Target, the HTH rpiR-type domain-containing protein of Lentibacillus sp. CBA3610 (possibly one domain of it): MDVVNHFNDNTINLTVLMEQYKNTFTKSEQKLYNYITNNFEQIVYQSLTEIAIDCQVGEATVLRFCRKLGYKGYQEFKLALARELLVREKKRQ

Starting nanobody: QVQLQESGGGLVQPGGSLRLSCAASGSISSIYVSGWYRQPPGKQREWVATILKEGPTDYADSVKGRFAISRDNAKNTVYLQMNDLKPEDTAVYYCNAVWSGRFSWGQGTQVTVSS

The two are predicted to dock like this:
Amino acid sequence: MDVVNHFNDNTINLTVLMEQYKNTFTKSEQKLYNYITNNFEQIVYQSLTEIAIDCQVGEATVLRFCRKLGYKGYQEFKLALARELLVREKKRQ
Amino acid sequence: QVQLQESGGGLVQPGGSLRLSCAASGSISSIYVSGWYRQPPGKQREWVATILKEGPTDYADSVKGRFAISRDNAKNTVYLQMNDLKPEDTAVYYCNAVWSGRFSWGQGTQVTVSS
């Protein structure tokens, strides 16, 4: 019935990836992790600068966080988050 | 609410090309995120491609190098150019999009790749 529940997705889930790295985060990276997990649906609307301001961290910290997770930068991280958001929105309904 | 409408599907021979369109109707601000998904016969819907408003794109490994997602912000339309089509690309193709905290799926368009 709900086709979203039958998605065949062989790409690693961003939420799972962040949880795997959770114990490696610095204090500043932990602030960013907490912000993302509590505001997951809002990140797709935010620039690098906006997320850095809201998390009270430097832009360099946001970039290092993305690279620690294996992304080339914020844009690649944001693509992965956006993909997961589109799947999540269907499941929540 | 903004509605999404796919078009451009059809029957094509292996090695051929098709261009799918996903048009958003309604007086609404720019699409922030859009994607293409497909449901092959008897299988689950699977991700194909994603595009951000800022331009970055990503693709499933199975279509990388053959498919290209793009957008025309003036028309609020997202495209999927499909080249070098193969029988395994046969599916109903769906677009979706997020704008201003809202989310929608299109109705789907059939793509059939057969000799």
């Amino acid at each position: 019935m709900d086709v979203v529940n039958h998605f065949n997705d062989n790409t690693i889930n961003l939420t799972v990836l962040m949880e795997q790295y959770k114990n490696t985060f610095t204090k500043s990276e932990q602030k960013l992790y907490n912000y993302i997990t509590n505001n997951f649906e809002q990140i797709v609307y935010q620039s690098l600068t906006e997320i850095a301001i809201d998390c009270q961290v430097g832009e360099a910290t946001v970039l290092r966080f993305c690279r620690k997770l294996g992304y080339k930068g914020y844009q690649e991280f944001k693509l992965a988050l956006a993909r997961e958001l589109l799947v999540r929105e269907k499941k929540r309904q | 609410q903004v509605q999404l409408q796919e078009s451009g599907g059809g029957l094509v021979q292996p090695g051929g090309s098709l261009r799918l369109s996903c048009a958003a109707s309604g007086s609404i601000s720019s699409i922030y995120v859009s994607g293409w998904y497909r449901q092959p016969p008897g299988k689950q819907r699977e991700w194909v491609a994603t595009i951000l408003k800022e331009g970055p794109t990503d693709y499933a490994d199975s279509v990388k190098g053959r498919f290209a997602i793009s957008r025309d912000n003036a028309k609020n339309t997202v495209y999927l150019q499909m080249n070098d089509l193969k029988p395994e690309d046969t599916a109903v193709y769906y677009c979706n999009a997020v704008w201003s905290g809202r989310f929608s799926w299109g109705q789907g368009t059939q793509v059939t790749v057969s000799s």

The site combined the target's loop from Asn5 to Asn8 with helical residues Val44, Tyr45 and a stretch from Gln75 to Lys90, followed by Gln93. The nanobody met the helices mainly with its CDRs and the loop with its framework. Swaps refer to the nanobody, and numbering is sequential along each chain.

All structures and binding effects here were computed, not measured. Each step was compared with the working design, the best up to that point.

## Step 1: positions 58, 97 and 103

The combination p.Asp58Ser/p.Ala97Ser/p.Phe103Ser was predicted to weaken binding. Asp58 had rested against target Leu79 and Phe103 against target Leu86, which Ala97 only grazed. The variant had no reliable pose. Losing the aromatic ring may have mattered, but no swap was isolated.

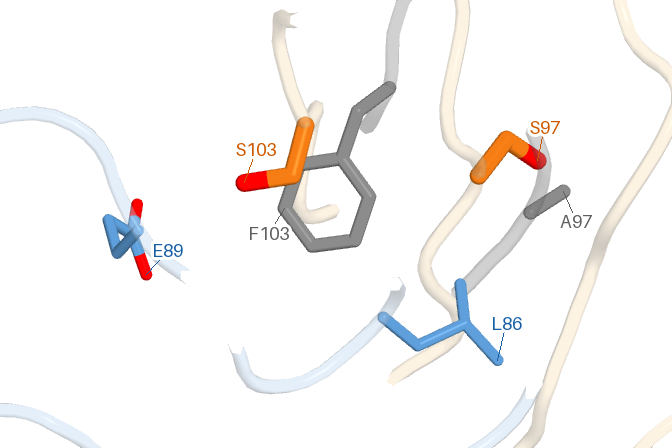
Close-up of p.Ala97Ser/p.Phe103Ser, with old side chains gray, new ones orange and target Leu86 and Glu89 blue. Here and below, any dashes link polar atoms that lie close in one sampled model; some don't hold up in repeat predictions, and the text doesn't count them.

## Step 2: position 96

With p.Asn96Tyr, predicted binding hardly changed. Tyrosine lay against target Leu86, as asparagine had. Trp47, Phe103 and Trp105 gained contact with target Leu86, Leu85 and Glu89 respectively, while Val33 lost target Leu86 and Val98 lost target Tyr45. These shifts may have cancelled, and the swap was not kept.

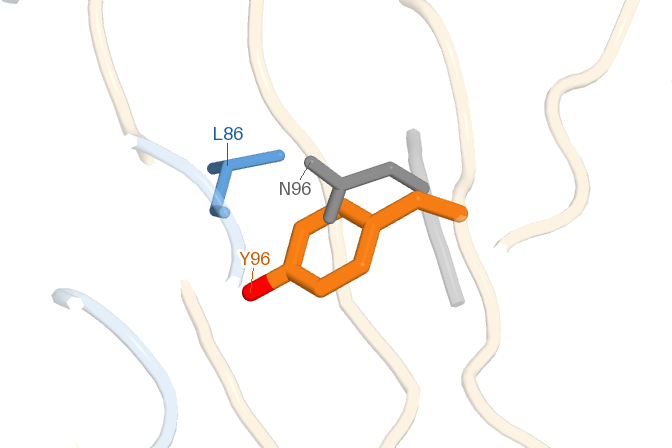
The p.Asn96Tyr swap beside target Leu86.

## Step 3: positions 56, 98 and 103

Together, p.Pro56Ser/p.Val98Leu/p.Phe103Tyr were predicted to be tolerated, without gain. Position 56 kept target Leu79 but lost Gln75, and position 98 traded target Tyr45 and Leu86 for Leu85. Tyr103 stayed on target Leu86 and added a hydrogen bond to its backbone. The working design stood.

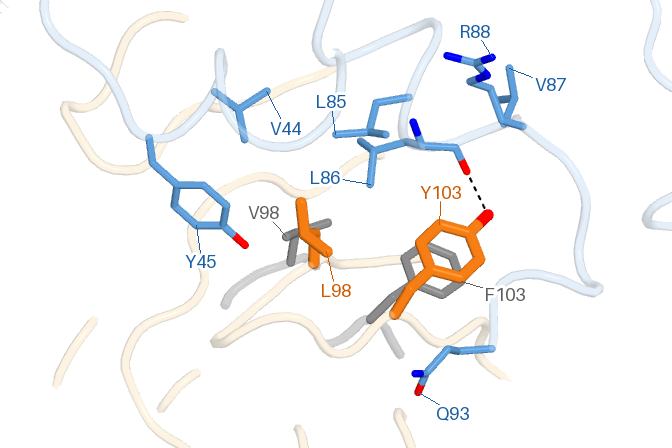
The p.Val98Leu/p.Phe103Tyr swaps near target Tyr45, Leu85 and Leu86.

## Step 4: position 96

The swap p.Asn96Lys was expected to reduce affinity sharply. Asn96 had sat against target Leu86, and lysine gave no dependable pose. Since tyrosine had fitted here, burying a charge beside the leucine was a likelier problem than size.

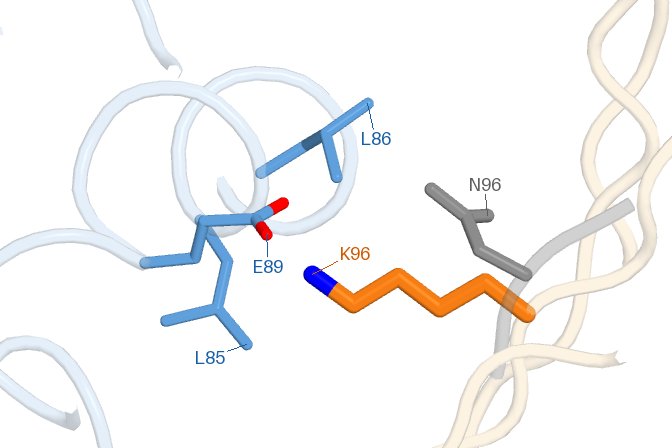
The p.Asn96Lys swap with target Leu85, Leu86 and Glu89.

## Step 5: position 35

The modelled interface deteriorated badly with p.Gly35Asn. Gly35 in CDR1 had just brushed target Leu86, and the variant could not be placed with confidence. Glycine probably left room that a polar side chain crowded.

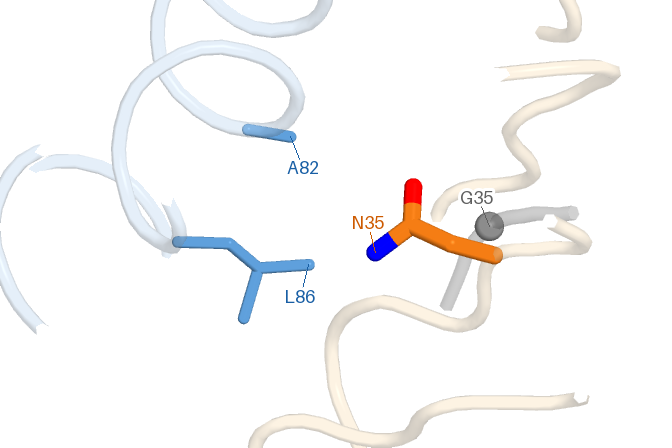
The p.Gly35Asn swap near target Ala82 and Leu86.

## Step 6: position 100

Predicted affinity stayed about level with p.Ser100Gly. Both residues only skimmed target Tyr45, although Val98 lost its contact with that ring. The serine hydroxyl apparently contributed little, and the swap was not adopted.

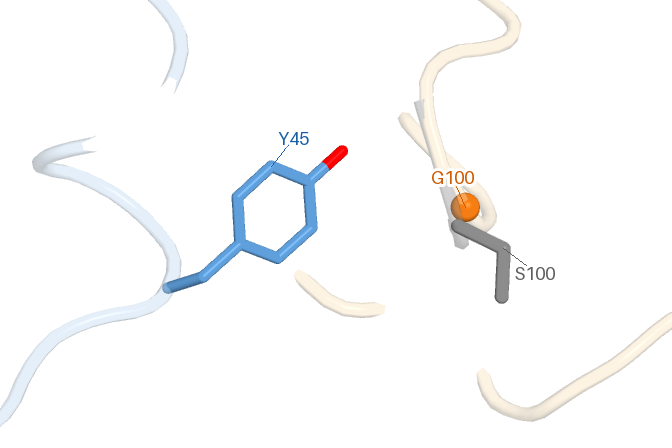
The p.Ser100Gly swap beside target Tyr45.

## Step 7: position 52

The swap p.Leu52Ser was predicted to be severely damaging. Leu52 in CDR2 had nestled against target Lys78 and Leu79, and no trustworthy pose remained. Small, polar serine presumably could not cover the leucine and the lysine's hydrocarbon stem.

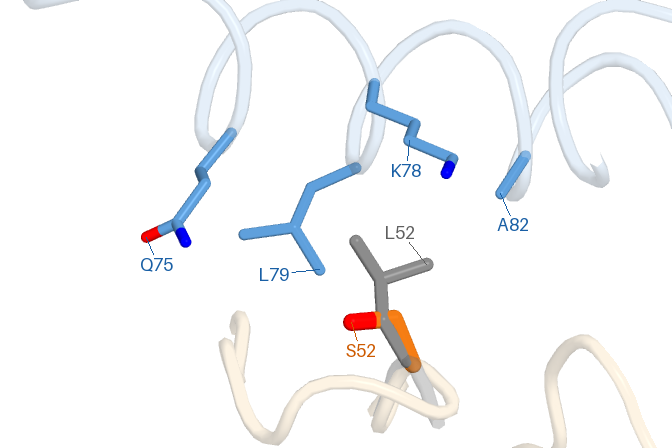
The p.Leu52Ser variant laid onto the earlier pose, near target Lys78 and Leu79.

## Step 8: positions 28, 96 and 98

The combination p.Ile28Val/p.Asn96Tyr/p.Val98Leu was predicted to boost binding and became the working design. Position 28 had no lasting target contact before or after, and position 96 stayed on target Leu86. Whereas Val98 had pressed on target Tyr45 and Leu86, Leu98 lightly touched Val44, Tyr45 and Leu85.

The pose shifted. Phe103 gained target Leu85, Val33 lost target Leu86, and framework Arg45 came against target Lys90 despite their like charges. Tyr96 alone had been neutral, so no single swap could be credited.

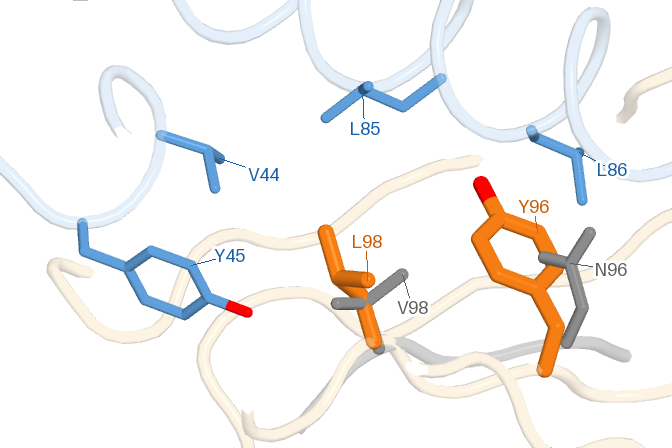
The p.Asn96Tyr/p.Val98Leu swaps with target Val44, Tyr45, Leu85 and Leu86.

## Step 9: position 52

A steep loss of affinity was expected from p.Leu52Pro. Leucine's contacts with target Lys78 and Leu79 gave way to an uncertain pose. Proline is nonpolar, but it probably lacked the reach and may have distorted CDR2.

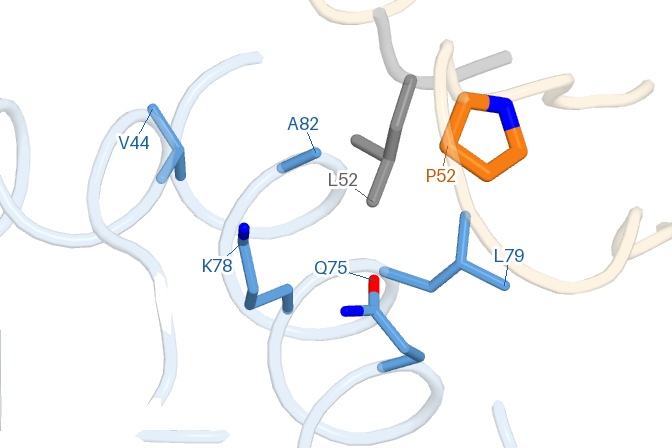
The p.Leu52Pro swap near target Lys78, Leu79 and Ala82.

## Step 10: positions 30, 32 and 103

The set p.Ser30Trp/p.Tyr32Leu/p.Phe103Tyr was predicted to diminish binding greatly. Ser30 had grazed target Tyr45, Tyr32 had leaned on it, and Phe103 had covered target Leu85, Leu86 and Glu89. No reliable pose emerged. Tyr103 had appeared in a tolerated variant, casting some suspicion on the CDR1 swaps without isolating either.

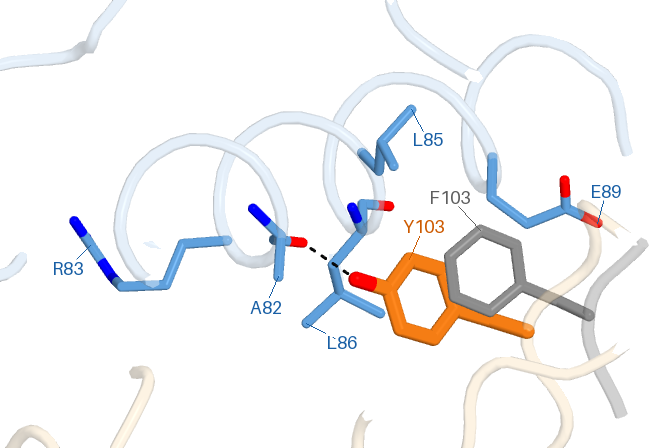
The p.Phe103Tyr swap beside target Leu85, Leu86 and Glu89.

## Step 11: position 56

With p.Pro56Trp, the modelled interface deteriorated. Tryptophan met target Gln75 as proline had, and Leu98 gained contact with target Tyr45. The contacts did not explain the decline, though proline may have helped shape CDR2.

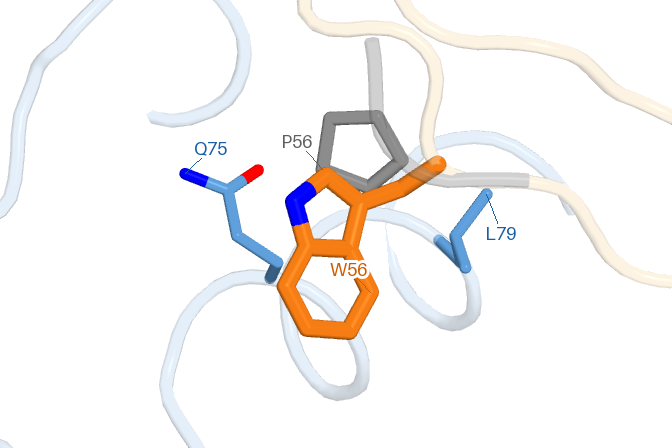
The p.Pro56Trp swap near target Gln75 and Leu79.

## Step 12: position 52

The swap p.Leu52Val was predicted to weaken binding drastically. Where leucine had met target Lys78 and Leu79, the shorter valine left the pose unresolved. Hydrophobicity alone seemed insufficient without leucine's length and shape.

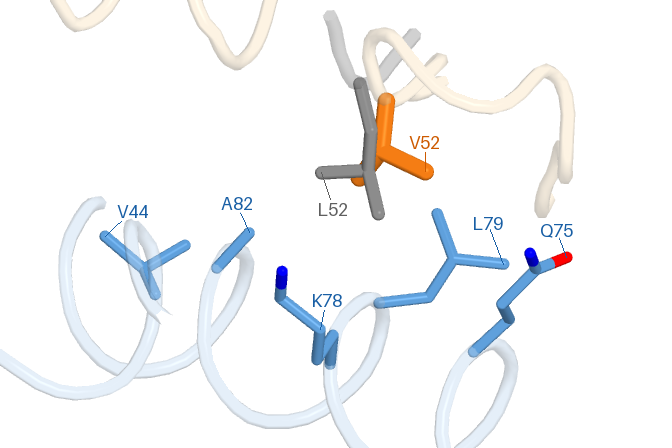
The p.Leu52Val swap with target Lys78, Leu79 and Ala82.

## Step 13: position 100

The swap p.Ser100Phe was predicted to be tolerated, with no clear benefit, and was not kept. Both residues hydrogen-bonded to target Tyr45 through their backbone, which may explain why the side chain mattered so little.

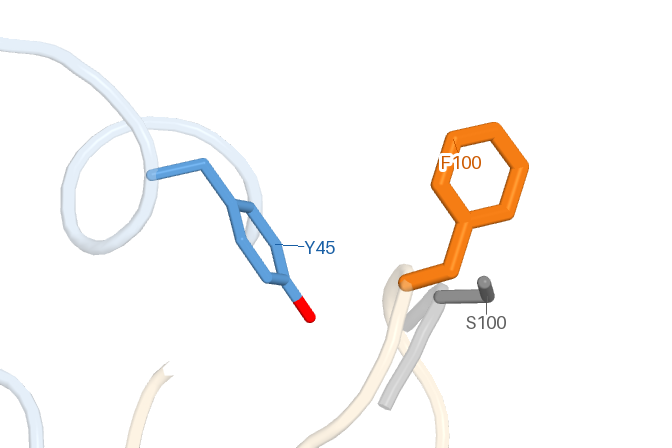
The p.Ser100Phe swap next to target Tyr45.

## Step 14: position 33

Predicted binding fell heavily with p.Val33Thr. Val33 had fitted against target Val44 and Ala82, and the variant had no credible pose. Threonine is similar in shape, so the likely cost was putting a hydroxyl into this nonpolar patch.

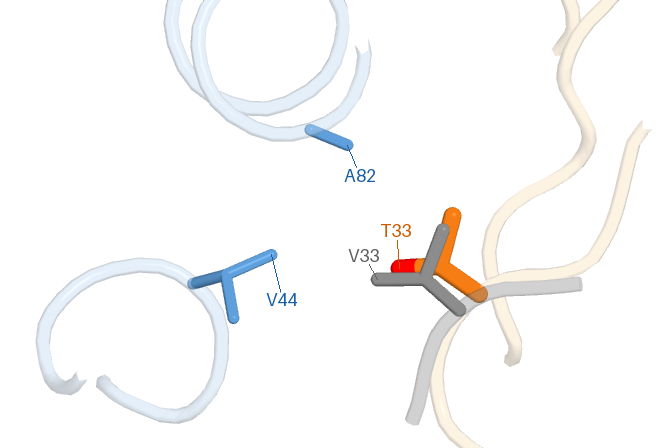
The p.Val33Thr swap facing target Val44 and Ala82.

## Step 15: position 32

The swap p.Tyr32His was expected to enhance affinity and joined the working design. Histidine lay against target Tyr45, just as tyrosine had. Its smaller ring may have fitted more comfortably, but the contacts offered no explanation.

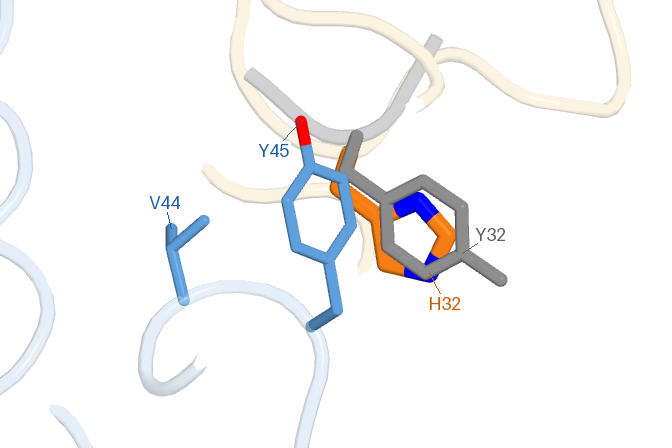
The p.Tyr32His swap near target Val44 and Tyr45.

## Step 16: position 103

The modelled interface improved with p.Phe103Trp, which was carried forward. Tryptophan retained phenylalanine's contacts with target Leu85, Leu86 and Glu89, and its broader ring plausibly covered them more fully. Framework Trp47 gained target Leu86, while Arg45 lost target Asn5 and Ser100 lost its backbone hydrogen bond to target Tyr45.

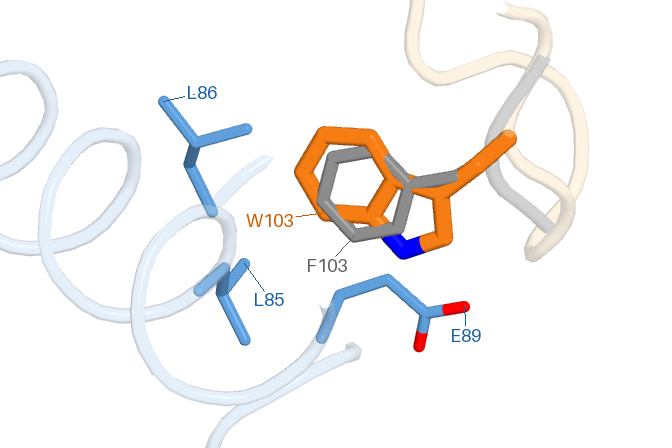
The p.Phe103Trp swap against target Leu85, Leu86 and Glu89.

## Step 17: position 56

The swap p.Pro56Ile was predicted to be damaging. Both residues contacted target Gln75 and Leu79, so lost partners were not the explanation. Proline's compactness may have suited the spot, which would fit the decline with tryptophan and the tolerated variant containing serine.

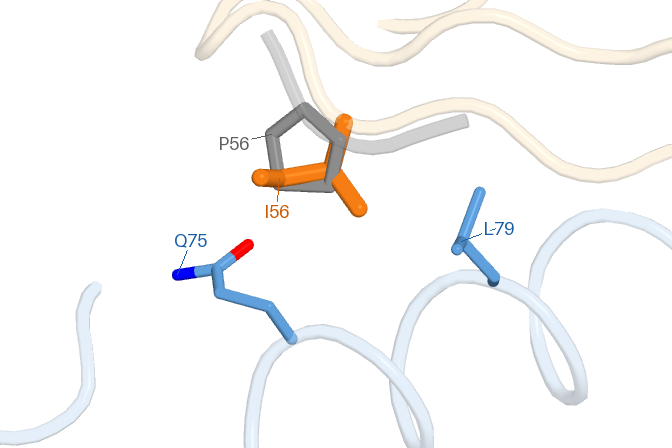
The p.Pro56Ile swap beside target Gln75 and Leu79.

## Step 18: positions 52, 58 and 102

Combining p.Leu52Asp/p.Asp58Ser/p.Arg102Asn was expected to reduce affinity severely. Leu52 had rested on target Lys78 and Leu79, Asp58 had met target Leu79 and formed a salt bridge with Arg83, and Arg102 had skimmed target Tyr45. The variant could not be reliably placed. Given the single swaps at position 52, losing leucine may have sufficed, though the other changes could have contributed.

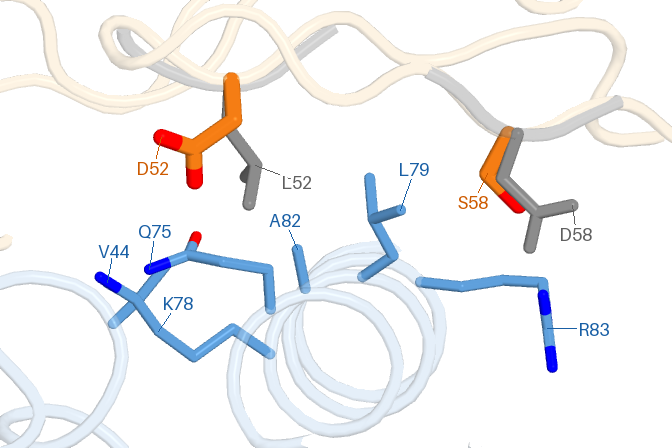
The p.Leu52Asp/p.Asp58Ser swaps laid onto the earlier pose, near target Lys78, Leu79 and Arg83.

## Final design and what the target favored

The best design came from step 16 and carried p.Ile28Val/p.Tyr32His/p.Asn96Tyr/p.Val98Leu/p.Phe103Trp. It was predicted to bind far better than the starting nanobody, with a confidently modelled interface.

Final sequence: QVQLQESGGGLVQPGGSLRLSCAASGSVSSIHVSGWYRQPPGKQREWVATILKEGPTDYADSVKGRFAISRDNAKNTVYLQMNDLKPEDTAVYYCYALWSGRWSWGQGTQVTVSS

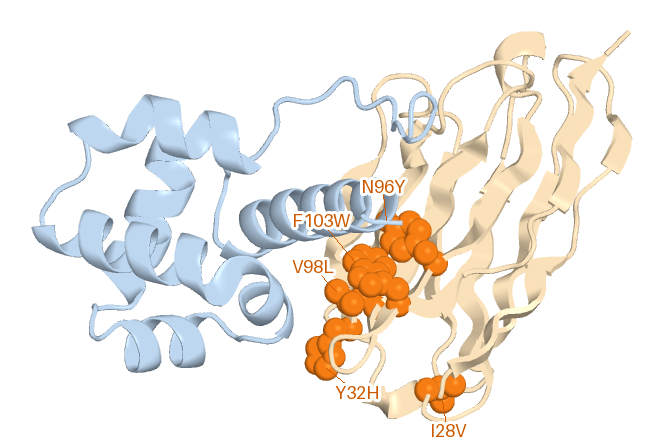
The whole final complex, with the target pale blue, the nanobody pale orange and side chains differing from the start as orange spheres.

The predictions favored nonpolar cover of the target's helices: Leu52 on target Lys78 and Leu79, Val33 on target Val44 and Ala82, and a large aromatic, Trp103, over target Leu85, Leu86 and Glu89. Histidine was preferred to tyrosine at position 32, against target Tyr45. Tyr96 on target Leu86 and Leu98 on target Tyr45 were favored only as part of a combination with Val28. Position 100 accepted small and large side chains alike.

The final model also paired Glu54 and Asp58 with target Lys78 and Arg83 in salt bridges, and framework Tyr37, Gln44, Arg45 and Trp47 held the target's loop from His6 to Asn8. None of these was tested alone.

The predictions argued against replacing Leu52, even with valine, and against a hydroxyl at position 33, asparagine in place of Gly35, lysine at position 96, or bulkier residues in place of Pro56.